The target is an N-acetyltransferase domain-containing protein, or one domain of it. Its site is a helical surface where hydrophobic residues are bordered by polar and charged ones, and the binder is a 76-residue minibinder.

Target sequence: MHVRSFQLSDYHSVTVLLQNCLSEDCFDETIKAFAKQLHWDGELVLVAEEQEEVIGLIIGTIDNDNGYYYRVAVEPSHRRKGVGKLLIESMRQRFLQRHVHKIIVNVDQFNERILPVYESAGYSASDFSRANGLSILKQASM

Starting binder sequence: MEVEDFLDENGDVDEEEFEEVLGMELSKFKRKVLKYAEEGDSERLIEFVEENFPQEYVIIVLMLSMLVLDKARRQQ

Co-folded model of the target and the binder:
């Protein structure tokens, strides 16, 4: 199992992954952000691959030197195998390479179920706050 | 242009905007997307998009095709 940058050849696998993980509204919002991030810096869209199968995706963004874990999706049949943790750790390294000082987690009503994945990566509930329907990581050590 | 520029108020692909800007009938686009998805052939779908749409729109059109596929799946 390893993490690498998204490639257009992953199109079908990523479409199915997101369909399996996300509600319709969350899927639509994710596609908009996906397109924007690919145009800005495609090296911040990562896939987790196992035996040539895409089993996870993370979309990260950077704004004003803050890194954001915008979306994390793990194929349901591959949960509890450390996929989400590896995705987050890999994105953290990409943020470090780009001199990110602080990471903010966008946990909204569409993906609140992802909180256990962040906890497995070393974040606690006290590292998050809620504002206007969003959960925001207050500060994460880089 | 962005993906949002091709969506109506319901989040569906806007037929008029799609056809005016991208030059293909939306129903034809949907049929091709669904056909290639049924065949499980990402390479052929990507080739179809690259061959029929300007390079500057390829990522946008691929993302619109993901929305088409998701809508079709959820209606089943």
């Amino acid at each position: 199992m390893h993490v690498r940058s998204f490639q257009l050849s992953d199109y079908h696998s990523v479409t199915v992954l997101l369909q399996n993980c996300l509600s319709e509204d969350c899927f639509d919002e994710t596609i908009k952000a996906f397109a924007k991030q690919l145009h800005w810096d495609g090296e911040l869209v990562l896939v987790a691959e196992e035996q040539e199968e895409v089993i996870g995706l993370i979309i990260g963004t950077i704004d004003n030197d803050n890194g954001y874990y915008y979306r994390v999706a793990v194929e349901p049949s591959h949960r509890r195998k450390g996929v989400g943790k590896l995705l987050i750790e890999s994105m953290r390294q990409r943020f470090l390479q780009r001199h990110v000082h602080k990471i903010i987690v966008n946990v909204d009503q569409f993906n609140e179920r992802i909180l256990p994945v962040y906890e497995s990566a070393g974040y606690s509930a006290s590292d998050f706050s809620r504002a206007n329907g969003l959960s925001i990581l207050k500060q994460a050590s880089m | 242009m962005e993906v949002e520029d091709f969506l109506d108020e319901n989040g569906d692909v806007d037929e008029e905007e799609f056809e005016e800007v991208l030059g293909m009938e939306l129903s034809k686009f949907k049929r091709k997307v669904l056909k290639y998805a049924e065949e499980g052939d990402s390479e052929r779908l990507i080739e179809f998009v690259e061959e029929n749409f300007p390079q500057e729109y390829v990522i946008i059109v691929l993302m619109l095709s993901m929305l088409v596929l998701d809508k079709a799946r959820r209606q089943q």

The binder's fourth helix lies across target Tyr11, Phe27, Ile31 and Phe34, its third helix meets target Leu8 and Tyr11, and its N-terminal loop reaches target Lys32 and Lys36. All structures and effects on binding here are computed predictions, not measurements. Each variant is made from, and compared with, the parent sequence, meaning the best design so far.

M66F replaces a methionine in the binder's fourth helix that sits among target Tyr11, Thr15, Phe27, Ile31 and Phe34. The predicted loss is large, and the variant has no reliable bound position. This pocket probably accommodates a flexible chain better than a rigid ring.

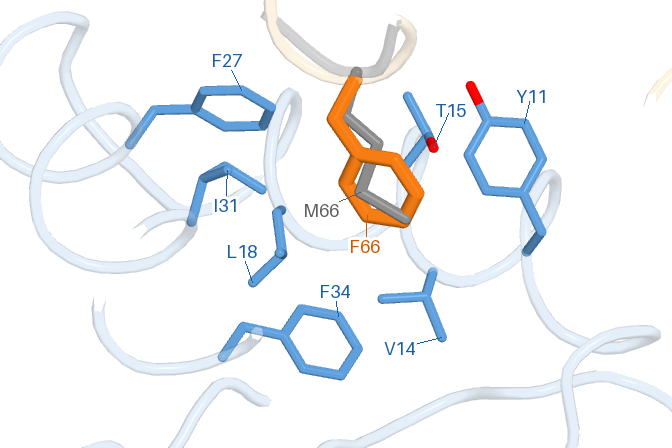
M66F among target Tyr11, Phe27, Ile31 and Phe34, with the old side chain gray, the new one orange and target residues blue. Throughout, dashed lines are the polar contacts of just the one model drawn; the text counts only contacts that most of the models share.

D70A changes an aspartate one turn along, which rests against target Gln19 and Phe27, close to target Asp28. This variant is expected to be a much stronger binder and becomes the parent sequence. Ala70 keeps both packing partners and makes a backbone hydrogen bond to Gln19. The likely benefit is relief from repulsion between two negative charges.

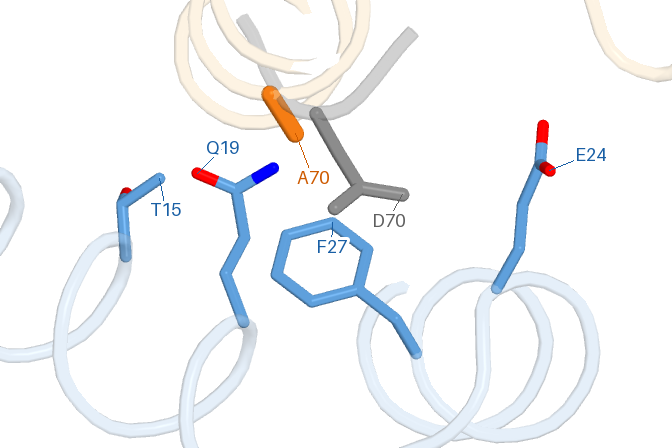
D70A beside target Gln19, Glu24 and Phe27.

In the third helix, E43A shortens a glutamate that only grazes target Ser9. The predicted effect is negative. Ala43 has no lasting target contact, binder Ser42 loses its hold on Ser9, and binder Ile46 leaves target Tyr11. The glutamate may help position its neighbours.

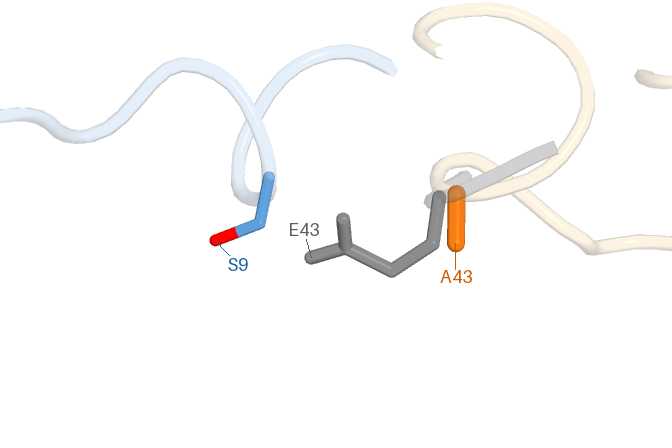
E43A beside target Ser9.

A70H puts a ring where the binder's alanine meets target Gln19 and Phe27. The result is a large predicted loss. His70 keeps that packing and hydrogen-bonds to target Glu24, but the backbone bond to Gln19 disappears and binder Met63 loses target Ile31. The added bulk may stop the helix from seating closely.

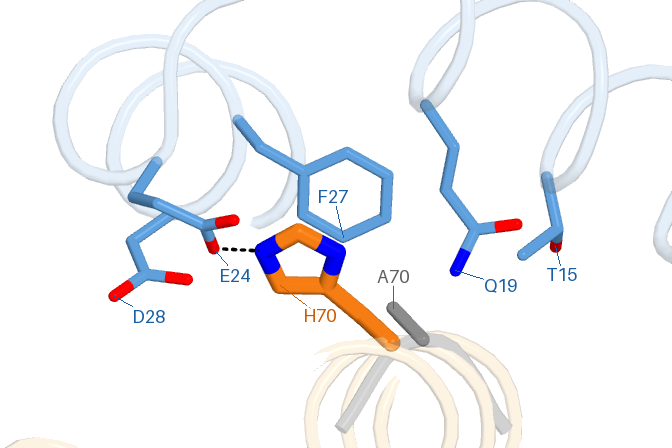
A70H near target Gln19, Glu24, Phe27 and Asp28.

V3I enlarges a loop valine in light contact with target Lys32 and Ala35. A much weaker binder is expected. Ile3 packs against both, while binder Ile59 loses Ala35 and binder Ser42 loses target Ser9. Closer contact in the loop seems to come at the expense of the helices.

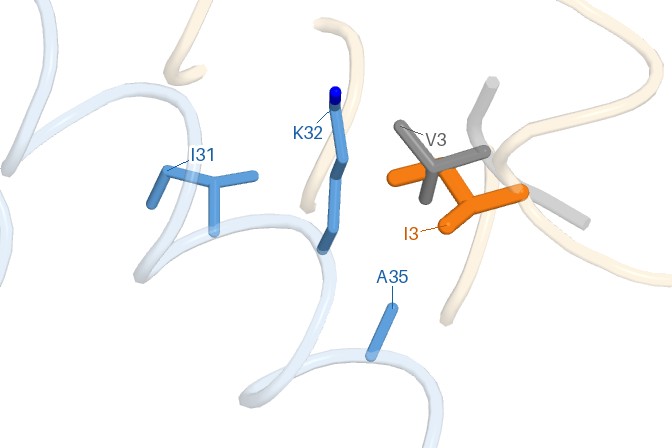
V3I near target Ile31, Lys32 and Ala35.

E4D and L69V come together. Binder Glu4 lies against target Lys32 and forms a salt bridge with target Lys36, while Leu69, in the binder's fourth helix, leans on target His12. The pair's predicted effect is negative. Asp4 bridges to Lys32 instead, and Val69 only brushes target Tyr11 and Thr15. Both side chains lose reach, but this variant cannot apportion the cost.

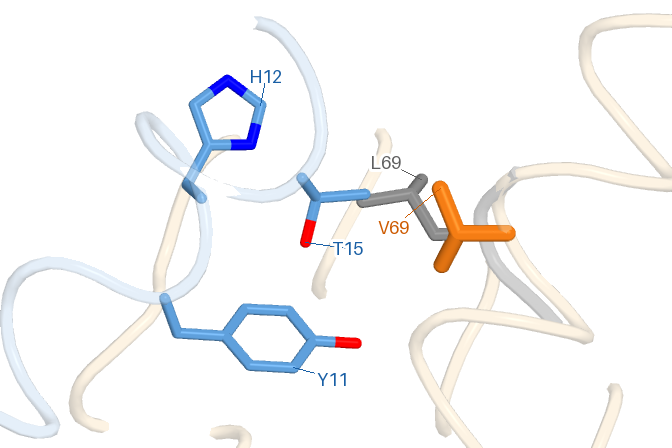
L69V, one of the paired changes, near target Tyr11, His12 and Thr15.

E56Y swaps a fourth-helix glutamate, in marginal contact with target His39, for an aromatic residue. The predicted effect is strongly negative. No dependable bound arrangement emerges, and the glutamate's sparse contacts do not explain why.

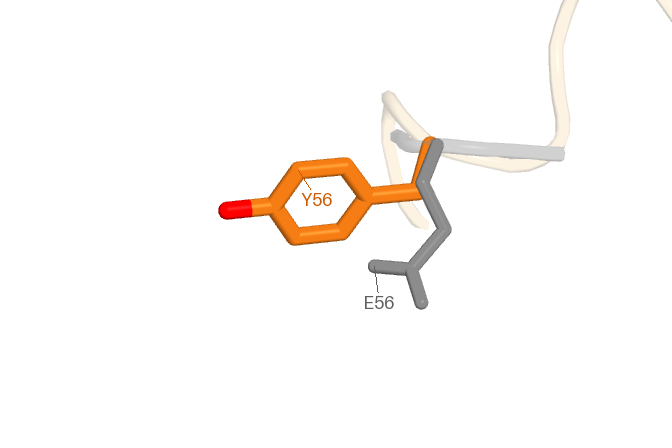
E56Y laid onto the parent sequence's pose, with no target residue near enough to draw.

L69V alone replaces the leucine on target His12 while retaining binder Glu4. The predicted loss is large. Valine again gives up His12 and skims target Tyr11 and Thr15, probably because it is too short; its beta branching also suits helices poorly. This change could account for the earlier pair's loss, which E4D may have softened.

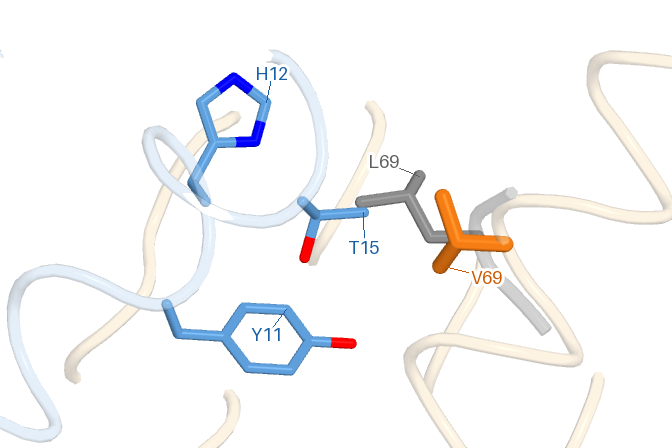
L69V near target Tyr11, His12 and Thr15.

I60K introduces a charge at a fourth-helix isoleucine that lightly touches target His39. The variant is expected to be a weaker binder. Lys60 finds no steady partner, and binder Ile59 and Met63 lose target Ala35 and Ile31, respectively. A nonpolar residue here may support the adjacent packing.

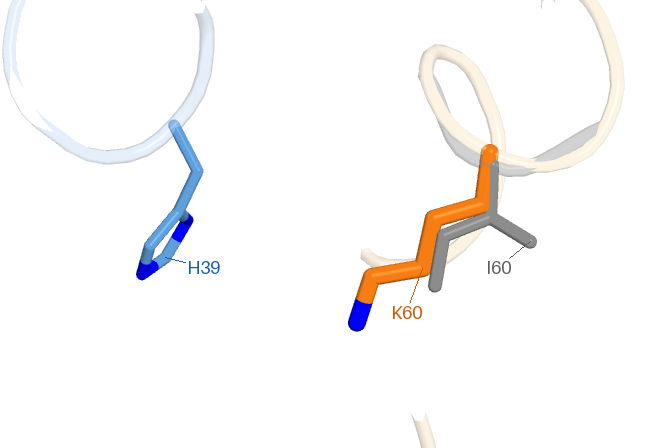
I60K beside target His39.

L69E exchanges the leucine on target His12 for glutamate. There is a predicted gain, and the change joins D70A in the parent sequence. Glu69 hydrogen-bonds to His12 and lies against both it and target Thr15. It plausibly supplies the reach that valine lacks, along with a polar tip suited to histidine.

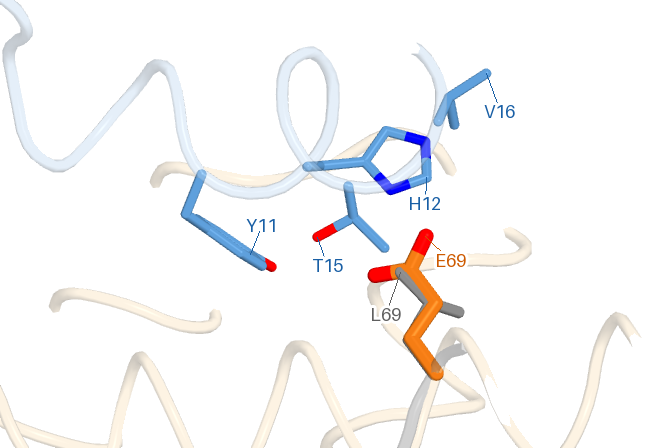
L69E near target His12, Thr15 and Val16.

I46V and L62I alter two residues facing target Leu8 and Tyr11: binder Ile46 in the third helix, which also meets target Ser9, and binder Leu62 in the fourth. The predicted effect is positive, and both changes are carried forward. The new residues keep the same partners, while binder Glu2 gains a salt bridge to target Lys36 and binder Ser42 regains Ser9. A subtly better fit is plausible, though neither change can be credited alone.

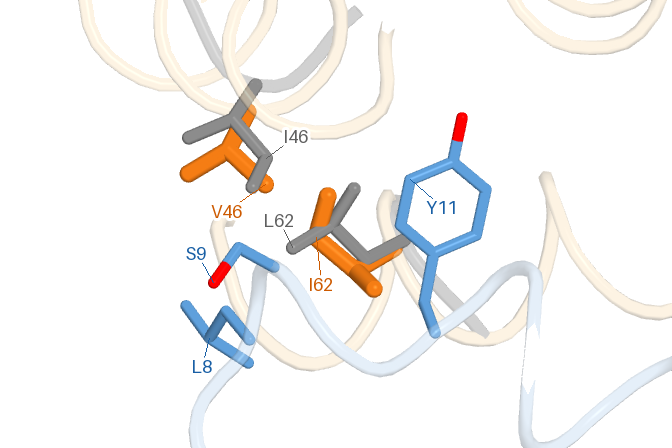
I46V and L62I around target Leu8, Ser9 and Tyr11.

E69L restores leucine in place of the glutamate that bonds to target His12 and touches target Thr15. Predicted binding is about the same, so the parent sequence keeps Glu69. Leucine packs against both residues without the hydrogen bond, suggesting that in this background reaching them matters more than polarity.

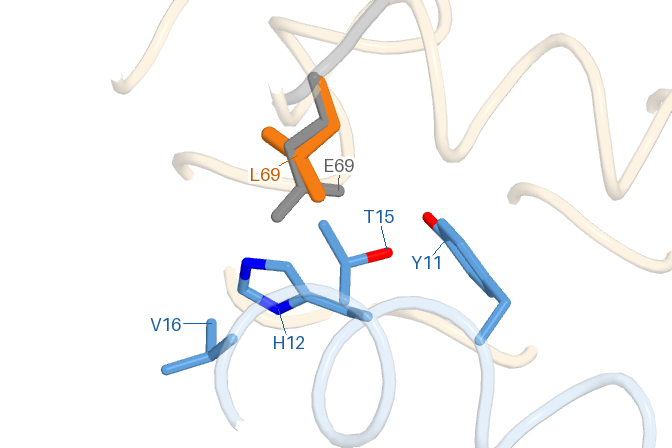
E69L near target His12, Thr15 and Val16.

I59V trims a fourth-helix isoleucine that contacts target Ala35, Leu38 and His39. The predicted effect is neutral, and Ile59 stays. Valine retains only Leu38, and binder Lys71 loses its salt bridge to target Glu24, so the missing contacts appear to contribute little here.

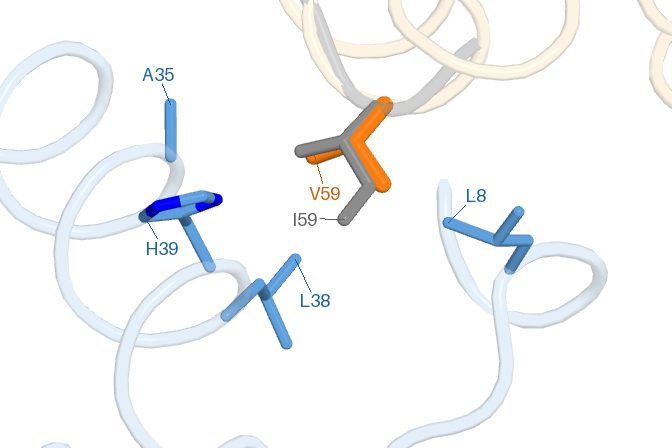
I59V near target Ala35, Leu38 and His39.

E56D shortens the glutamate at the edge of target His39. The variant is expected to bind about as well, and is not carried forward. Asp56 has the same faint contact. Set beside E56Y, this suggests that negative charge or modest size matters more than exact length.

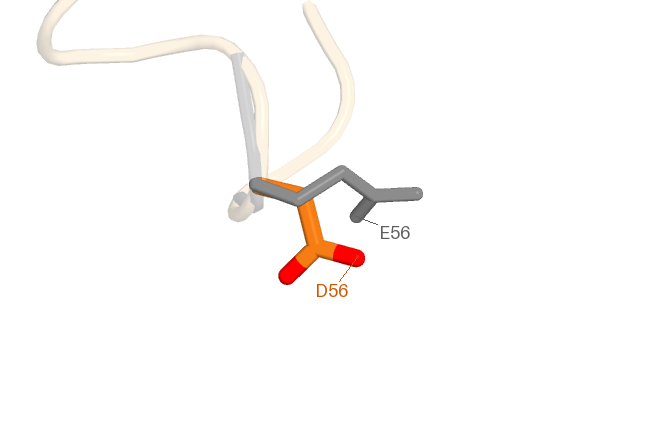
E56D, with no target residue near enough to draw.

V3W and A37G change the loop valine that grazes target Lys32 and Ala35 and a second-helix alanine that grazes target His12. Together they give a predicted loss. Trp3 settles against target Ile31, Lys32 and Ala35, and Gly37 stays marginal, but binder Glu2 loses its salt bridge and binder Glu4 its packing on Lys32. Tryptophan may displace the loop, or glycine may loosen its helix; the two effects are not separated.

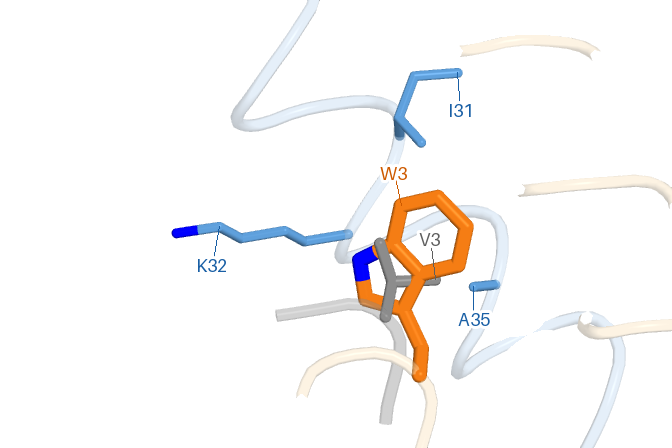
V3W, one of the paired changes, near target Ile31, Lys32 and Ala35.

V46T places a hydroxyl where the binder's valine meets target Leu8, Ser9 and Tyr11. Predicted binding is essentially unchanged, and Val46 stays. Threonine touches the same residues more lightly, its similar branched shape perhaps being enough.

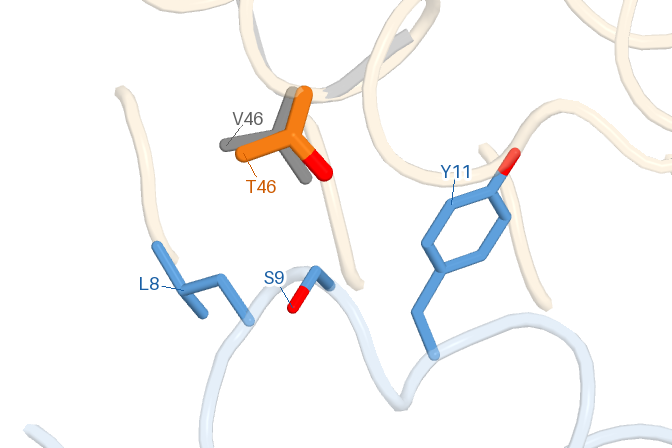
V46T beside target Leu8, Ser9 and Tyr11.

The best design overall carries I46V, L62I, L69E and D70A. It has a confidently modelled interface and is expected to be a much stronger binder than the start.

Final binder sequence: MEVEDFLDENGDVDEEEFEEVLGMELSKFKRKVLKYAEEGDSERLVEFVEENFPQEYVIIVIMLSMLVEAKARRQQ

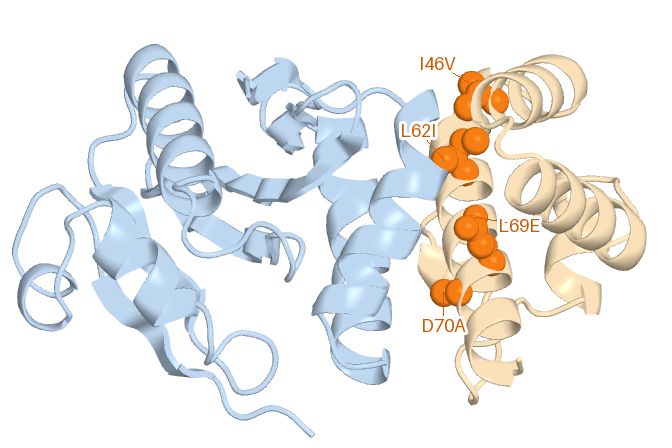
The final complex, with the target pale blue, the binder pale orange and the side chains changed from the start as orange spheres.

For this target, the predictions favor a helix with a nonpolar face, in which binder Met63, Met66 and Leu67 cover the patch around target Ile31, with flexible methionine preferred to phenylalanine at 66. Binder Val46 and Ile62 together suit target Leu8 and Tyr11. Binder position 70 does best small and uncharged, while 69 needs enough length to reach target His12, as glutamate or leucine does. At the edges, binder Glu2 and Glu4 pair with target Lys36, and binder Lys71 and Arg74 face the acidic patch of target Glu24 and Asp28.

The predictions tolerate threonine at binder position 46, aspartate at 56 and valine at 59. They disfavor aspartate or histidine at 70, valine at 69, lysine at 60, tyrosine at 56, alanine at 43 and probably added bulk at 3. Even lightly contacting positions can matter, so a new local contact should be weighed against the packing lost along the helices.